# Nanobody variants against a sigma 54 modulation protein

The target was the sigma 54 modulation protein / S30EA ribosomal protein from the PVC group, possibly a single domain of it.

Target sequence: MPIEVTIRHQNAAPGIKEYAELRAAKLMEQFPKIESVHVIVDVQRHLYEAEVVVQQKNLTAVGTKEHADSARAVIDTAAARAEKQLRKTLSKRVDAHTRNTDKK

Starting nanobody, numbered sequentially along the chain: EVQLVESGGGLVQAGGSLRLSCAASGSISNVFAMGWYRQAPGKQRVVVASIILGTRIRYSNSVKGRFTISRDNAKNTVYLQMNSLKPEDTAVYYCWLLDRDFNQYWGQGTQVTVSS

Structure prediction before any mutation:
Amino acid sequence: MPIEVTIRHQNAAPGIKEYAELRAAKLMEQFPKIESVHVIVDVQRHLYEAEVVVQQKNLTAVGTKEHADSARAVIDTAAARAEKQLRKTLSKRVDAHTRNTDKK
Amino acid sequence: EVQLVESGGGLVQAGGSLRLSCAASGSISNVFAMGWYRQAPGKQRVVVASIILGTRIRYSNSVKGRFTISRDNAKNTVYLQMNSLKPEDTAVYYCWLLDRDFNQYWGQGTQVTVSS
Repeated sequence: MPIEVTIRHQNAAPGIKEYAELRAAKLMEQFPKIESVHVIVDVQRHLYEAEVVVQQKNLTAVGTKEHADSARAVIDTAAARAEKQLRKTLSKRVDAHTRNTDKK
Repeated sequence: EVQLVESGGGLVQAGGSLRLSCAASGSISNVFAMGWYRQAPGKQRVVVASIILGTRIRYSNSVKGRFTISRDNAKNTVYLQMNSLKPEDTAVYYCWLLDRDFNQYWGQGTQVTVSS
């Protein structure tokens, strides 16, 4: 499935699974070449952490956020960090392609 | 400014049925998901069923096969048909909505009480 959400403890905040799905859907709308997004949310003693894993042909970008008291905040931050890593890696591919062309 | 109004709760004997309705009104522009949560006394509010617009229906394991969620898109109304009710289903049931701008809305809740 292109979007997967894993909630590691069943007592996560109400609606957070659908919130994570919406955040992942927004990433896929912004980057149509993304093949899958996996959001992992964990909670212990009211402290949340999230990991967002984005996969695009031969490319994985990962964002994480730990130790926050808001499930929404950890998902938002993890998604933003995954997006930042994706943009950085895609920029490197463009620069490398341009450099190789210039050599010949 | 979305308002959610639940109806259909009440007292029922074990094995009975109830149908909950939730009508959404106000500034409803881009619904992403609607659903039902419930909260039993002394427990956390937990998912019962959710429907993501046009894609997926999800049920908690404790209600699969007994409860059915459905939606009337024209009326922005979601329903929960509850069959084979058990005392463990006793809770306040809350309607829930998530729009595509990440706003969440909750109803005030409707009590469902299942007696032995």

All structures and outcomes described here were predicted by computation, and none was measured experimentally.

## F32Y + Q104V

The F32Y + Q104V variant outperformed the starting design in silico and became the current lead. In CDR1, Phe32 had rested against target Glu21 and Leu22, whereas Tyr32 lay against Glu18 and Leu22. In CDR3, Gln104 had only grazed target Pro14 and Gly15, but Val104 settled against Tyr19 and Arg72. This nonpolar packing may have outweighed the hydrogen bonds lost by binder Tyr37 and Arg100, though either replacement could have been responsible.

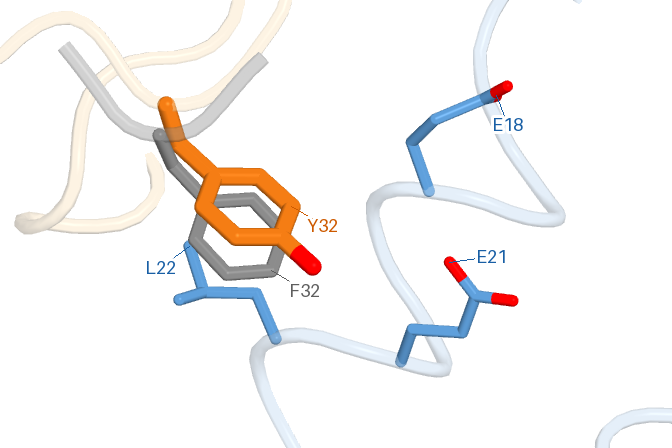
F32Y beside target Glu18, Glu21 and Leu22, with the old side chain gray, the new one orange and target residues blue. Dashes in these pictures mark polar contacts in a single prediction; some don't hold up in repeat predictions, and the text doesn't count them.

## I52Y + R100Q

I52Y + R100Q underperformed the current lead badly in silico, yielding no reliable binding pose. Ile52 in CDR2 had packed against target Glu18, while Arg100 in CDR3 had merely brushed Leu22 and Lys26. A tyrosine ring may have been too bulky beside Glu18, although the loss of the arginine could also have mattered.

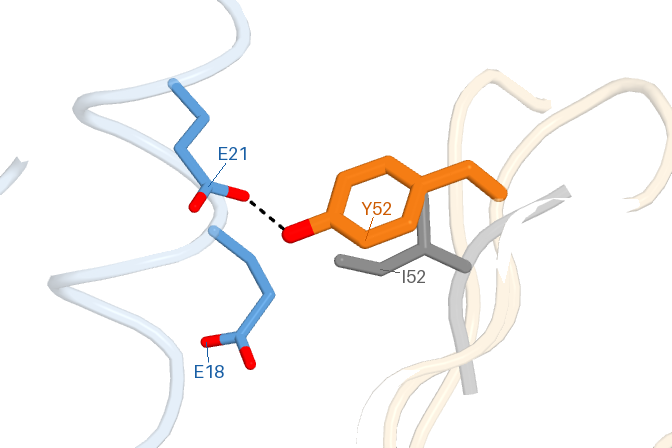
I52Y near target Glu18 and Glu21.

## L98P + F102L

With L98P + F102L, the nanobody fell far below the current lead in silico. Its pose shifted. CDR3 Leu98 had covered target Glu18, Tyr19 and Leu22, but Pro98 scarcely reached Gly15. Phe102 had spanned target Tyr19, Leu22, Arg23 and Lys26; Leu102 instead met Ile16, Tyr19, Ala71 and Arg72. Binder Tyr32 gained contacts while Val104 lost its packing. Proline's constrained backbone may have reshaped the loop.

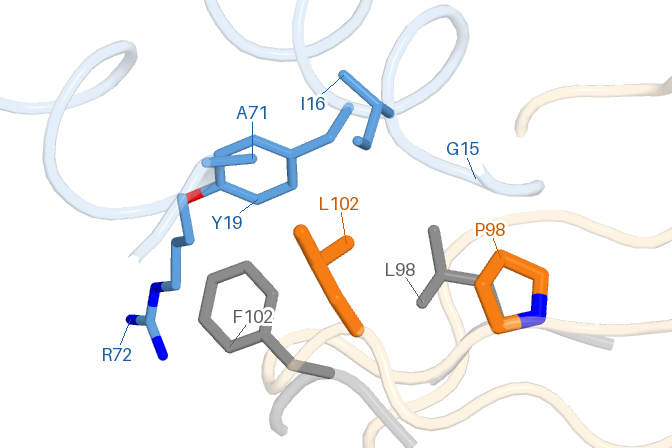
L98P + F102L with target Gly15, Ile16, Tyr19, Ala71 and Arg72, the old binder overlaid on the new pose.

## Y32R + L98F

Y32R + L98F also underperformed by a wide margin, and could not be docked with confidence. Binder Tyr32 and Leu98 had both leaned on target Glu18 and Leu22. Arginine could in principle pair with the glutamate but would cover the leucine poorly, and phenylalanine may have crowded the space Leu98 had filled.

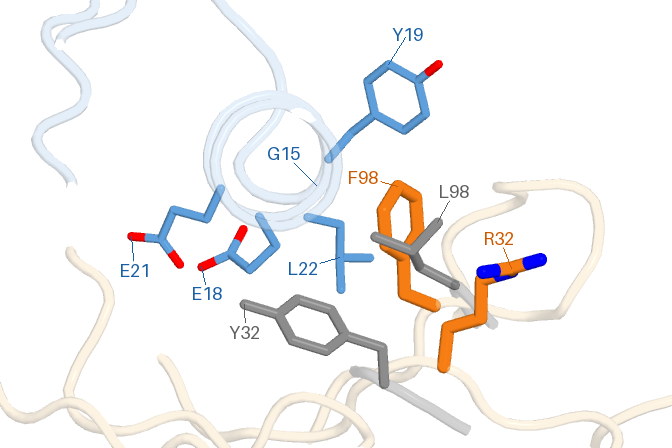
Y32R + L98F near target Glu18, Tyr19, Glu21 and Leu22.

## L53I + I57T + V104L

Combining L53I + I57T + V104L gave a variant that outperformed the current lead in silico and replaced it, carrying Tyr32 forward. CDR2 positions 53 and 57 made no consistent target contact before or after. Val104 had touched target Tyr19 and Arg72, and Leu104 kept only Arg72. Leucine suits the aliphatic stem of an arginine, but the contacts did not explain the gain.

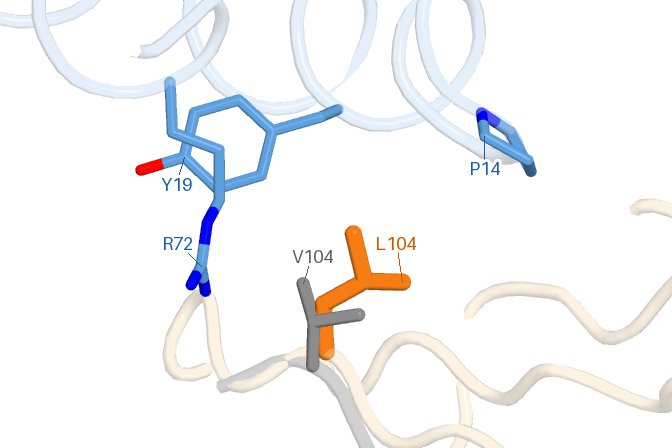
V104L beside target Pro14, Tyr19 and Arg72.

## Y32L + I52Y

The Y32L + I52Y pair did far worse than the current lead in silico, leaving the pose unresolved. Both original side chains had packed against target Glu18, and binder Tyr32 against Leu22 too. Tyr52 had now appeared in two heavily underperforming variants, suggesting limited room there, though removing the ring at 32 may have contributed.

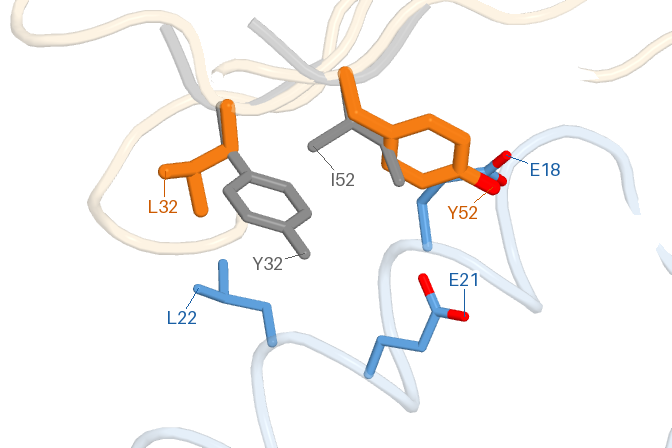
Y32L + I52Y overlaid on the earlier pose, with target Glu18, Glu21 and Leu22.

## L98E + R100N + L104I

L98E + R100N + L104I underperformed severely, with no dependable pose. Binder Arg100 had been peripheral, and isoleucine preserved the hydrophobic character that Leu104 had presented to target Arg72. The likeliest cause was therefore Glu98, which would put a carboxylate against target Leu22 and beside the like-charged Glu18.

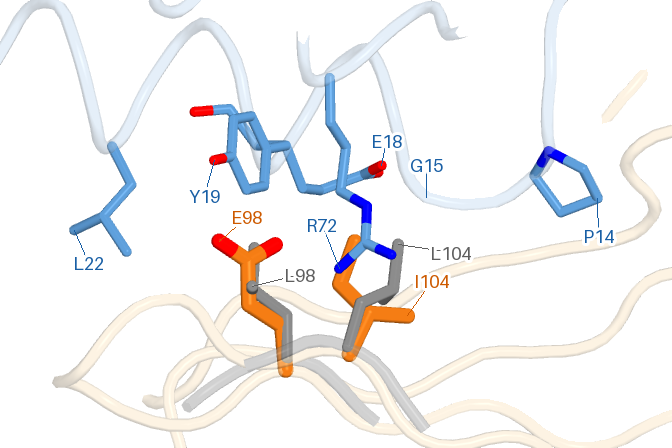
L98E and L104I overlaid on the earlier pose, with target Glu18, Tyr19, Leu22 and Arg72.

## A33V + S50N + F102L

A large drop in silico followed A33V + S50N + F102L. No convincing complex emerged. Binder Ala33 had packed against target Glu18 and Ser50 had hydrogen-bonded to it, so enlarging both may have left the glutamate too little room. Leu102 also offered less surface than phenylalanine to the target helix around Tyr19 and Leu22.

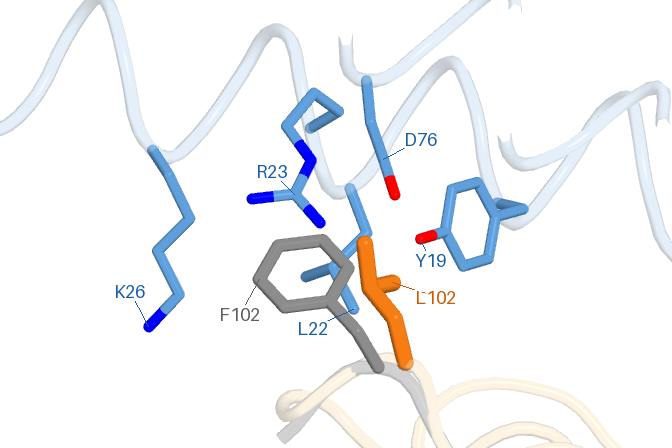
F102L overlaid on the earlier pose, with target Tyr19, Leu22, Arg23 and Lys26.

## S50A + W96P + F102E

The S50A + W96P + F102E variant greatly underperformed the current lead and found no settled pose. Alanine removed the hydroxyl that had bonded to target Glu18, and proline removed the indole that had covered Gly15 and Glu18. Binder Glu102 might have complemented target Arg23 and Lys26, but could hardly replace a ring against Tyr19 and Leu22.

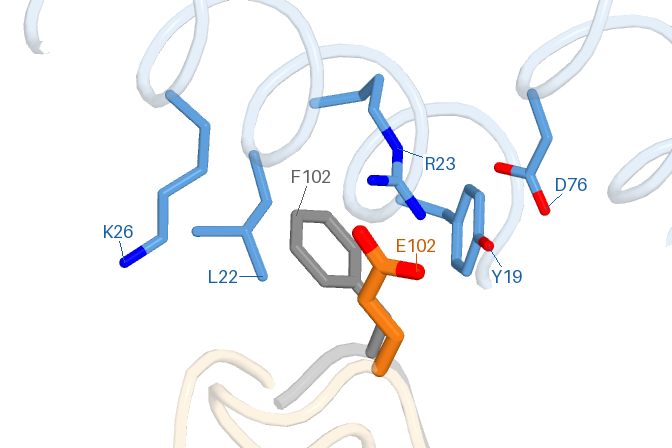
F102E overlaid on the earlier pose, with target Tyr19, Leu22, Arg23 and Lys26.

## S50D + L98K + F102Y

S50D + L98K + F102Y likewise trailed far behind in silico, its placement uncertain. Binder Asp50 would face target Glu18 with a like charge where serine had made a hydrogen bond, and Lys98 would bring a charge into the patch around target Tyr19 and Leu22. Beside these changes, the effect of the added hydroxyl at binder position 102 could not be judged.

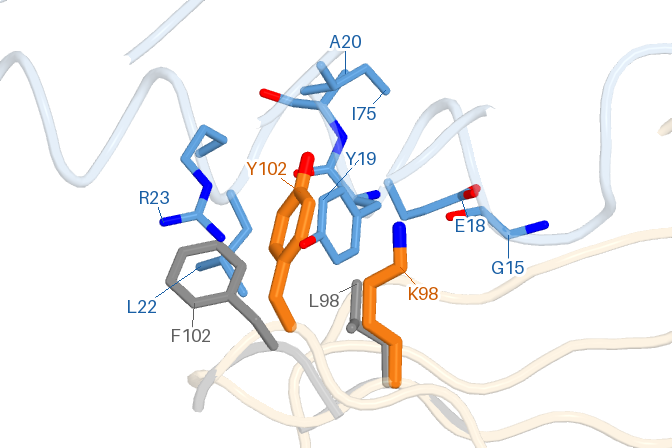
L98K and F102Y overlaid on the earlier pose, with target Glu18, Tyr19, Leu22 and Arg23.

## Y32F + L98D + F102M

For Y32F + L98D + F102M, the result was again heavy underperformance, without a trustworthy pose. Phe32 had been compatible with the interface in the starting design, which pointed to the CDR3 replacements. Asp98 would set a short acidic side chain next to target Glu18, and flexible Met102 would lack the flat face that had lain along the helix.

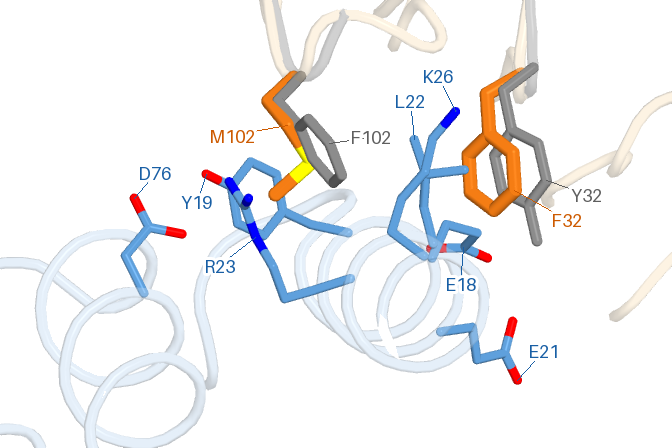
Y32F and F102M overlaid on the earlier pose, with target Glu18, Tyr19, Leu22 and Lys26.

## N30S + L104Q

N30S + L104Q underperformed the current lead in silico, though less drastically. Position 30 in CDR1 had no lasting target contact either way. Gln104, the starting residue, gave up leucine's packing on target Arg72 and only skimmed Pro14, Gly15 and Tyr19. Binder Tyr37 and Arg100 regained polar contacts, including a salt bridge from Arg100 to target Glu29, but these apparently did not compensate.

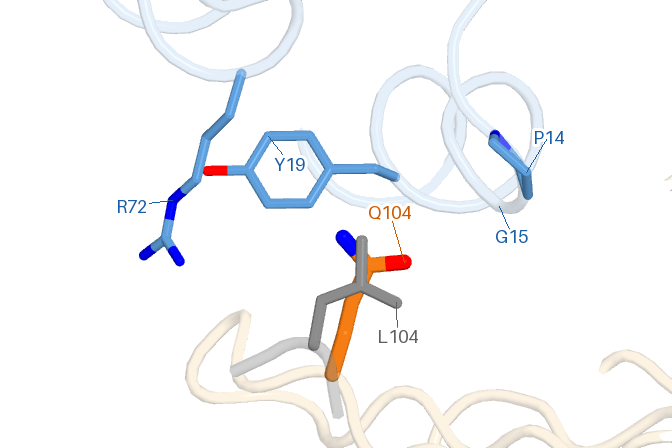
L104Q beside target Pro14, Gly15, Tyr19 and Arg72.

## L98V + F102L

The current lead also outperformed L98V + F102L, by a clear but not large margin. The shorter Val98 retained target Tyr19 but lost Glu18 and Leu22. Leu102 kept phenylalanine's packing partners and added a backbone hydrogen bond to target Arg72, while binder Arg100 and Trp106 also gained hydrogen bonds. The reduced reach at 98 was a plausible cause, though both side chains had shrunk.

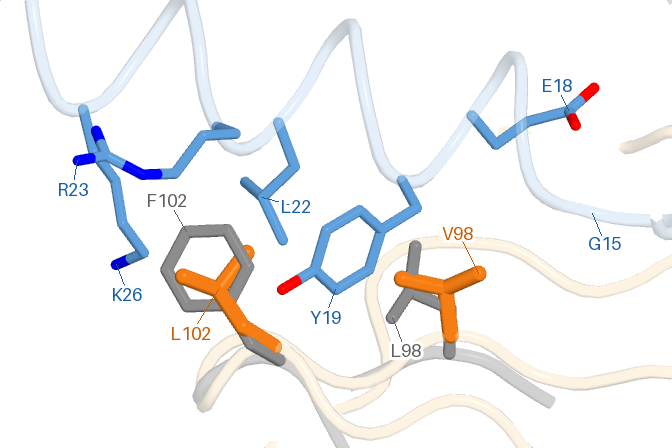
L98V + F102L beside target Glu18, Tyr19, Leu22, Arg23 and Lys26.

## Y32T + R100T + F102K

Y32T + R100T + F102K underperformed sharply in silico, and no pose could be assigned with confidence. Binder Arg100 had made little contact, but the other replacements stripped away both rings that had flanked target Leu22. Lys102 may also have been repelled by target Arg23 and Lys26.

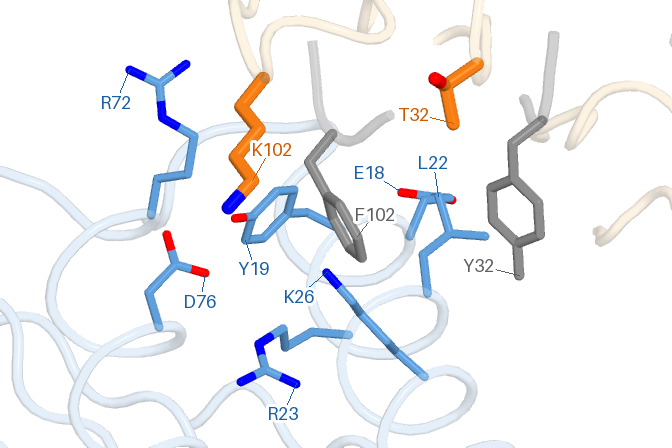
Y32T and F102K near target Glu18, Leu22, Arg23 and Lys26.

## R100G + F102W

With R100G + F102W the variant came out far behind the current lead, lacking a credible pose. Tryptophan kept an aromatic ring at 102 but may have been too large for the site between target Tyr19 and Lys26. Alternatively, glycine may have loosened CDR3, even though Arg100 had hardly touched the target.

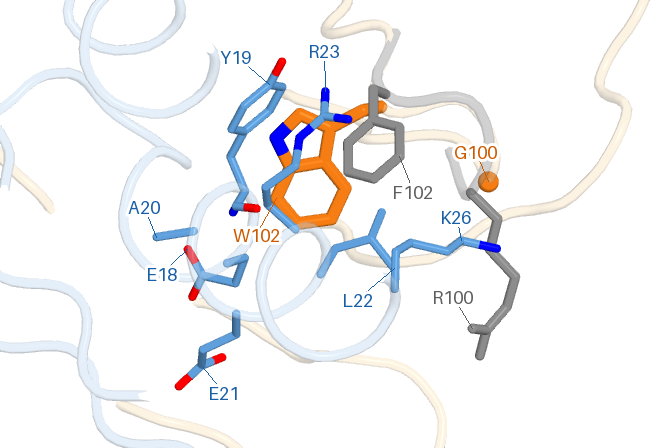
R100G + F102W overlaid on the earlier pose, with target Tyr19, Leu22, Arg23 and Lys26.

## W96Y + F102N

W96Y + F102N underperformed by a large margin in silico. The nanobody adopted a different pose, in which Tyr96 had no stable contact to replace tryptophan's with target Gly15 and Glu18. Asn102 left the original helix and hydrogen-bonded to target Gln85 and the Arg81 backbone. Losing both large hydrophobic side chains probably undermined the original site.

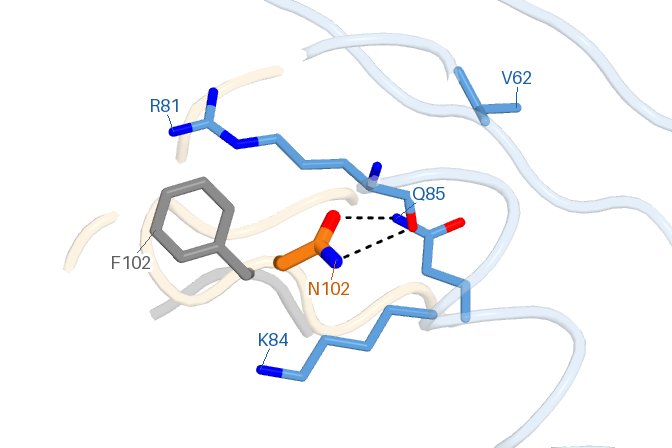
F102N with target Val62, Arg81, Lys84 and Gln85, the old binder overlaid on the new pose.

## The design carrying F32Y + L53I + I57T + Q104L

The best design overall carried F32Y + L53I + I57T + Q104L relative to the start. It far outperformed the starting nanobody in silico, although its interface was predicted with only moderate confidence.

Final sequence: EVQLVESGGGLVQAGGSLRLSCAASGSISNVYAMGWYRQAPGKQRVVVASIIIGTRTRYSNSVKGRFTISRDNAKNTVYLQMNSLKPEDTAVYYCWLLDRDFNLYWGQGTQVTVSS

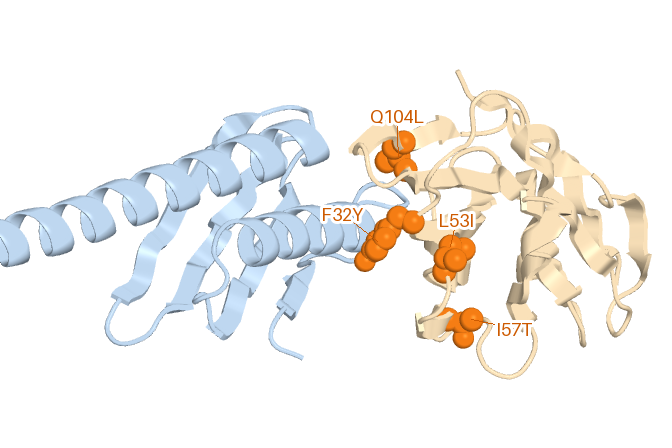
The final complex, with the target pale blue, the binder pale orange and side chains differing from the start as orange spheres.

## What the predictions favored

The predictions favored nonpolar cover over the target helix around Tyr19 and Leu22, supplied by leucine at binder position 98, phenylalanine at 102 and an aromatic ring at 32. A branched hydrophobic residue at 104, against target Arg72, featured in both improved variants.

Target Glu18 was the polar centre. It sat among binder Tyr32, Ala33, Ile52, Trp96 and Leu98, hydrogen-bonded to Ser50 and formed a salt bridge with Arg58. Binder Arg56 and Arg58 paired with target Glu21, while framework Tyr37 and Arg45 packed against target Pro14, though none of these four was varied.

The predictions argued against charge at binder positions 98 and 102, shortening Leu98, adding bulk around target Glu18, and giving up the Ser50 hydroxyl or the Trp96 ring. Extra hydrogen bonds did not appear to make up for lost packing. Because every variant combined replacements, these preferences remained inferences.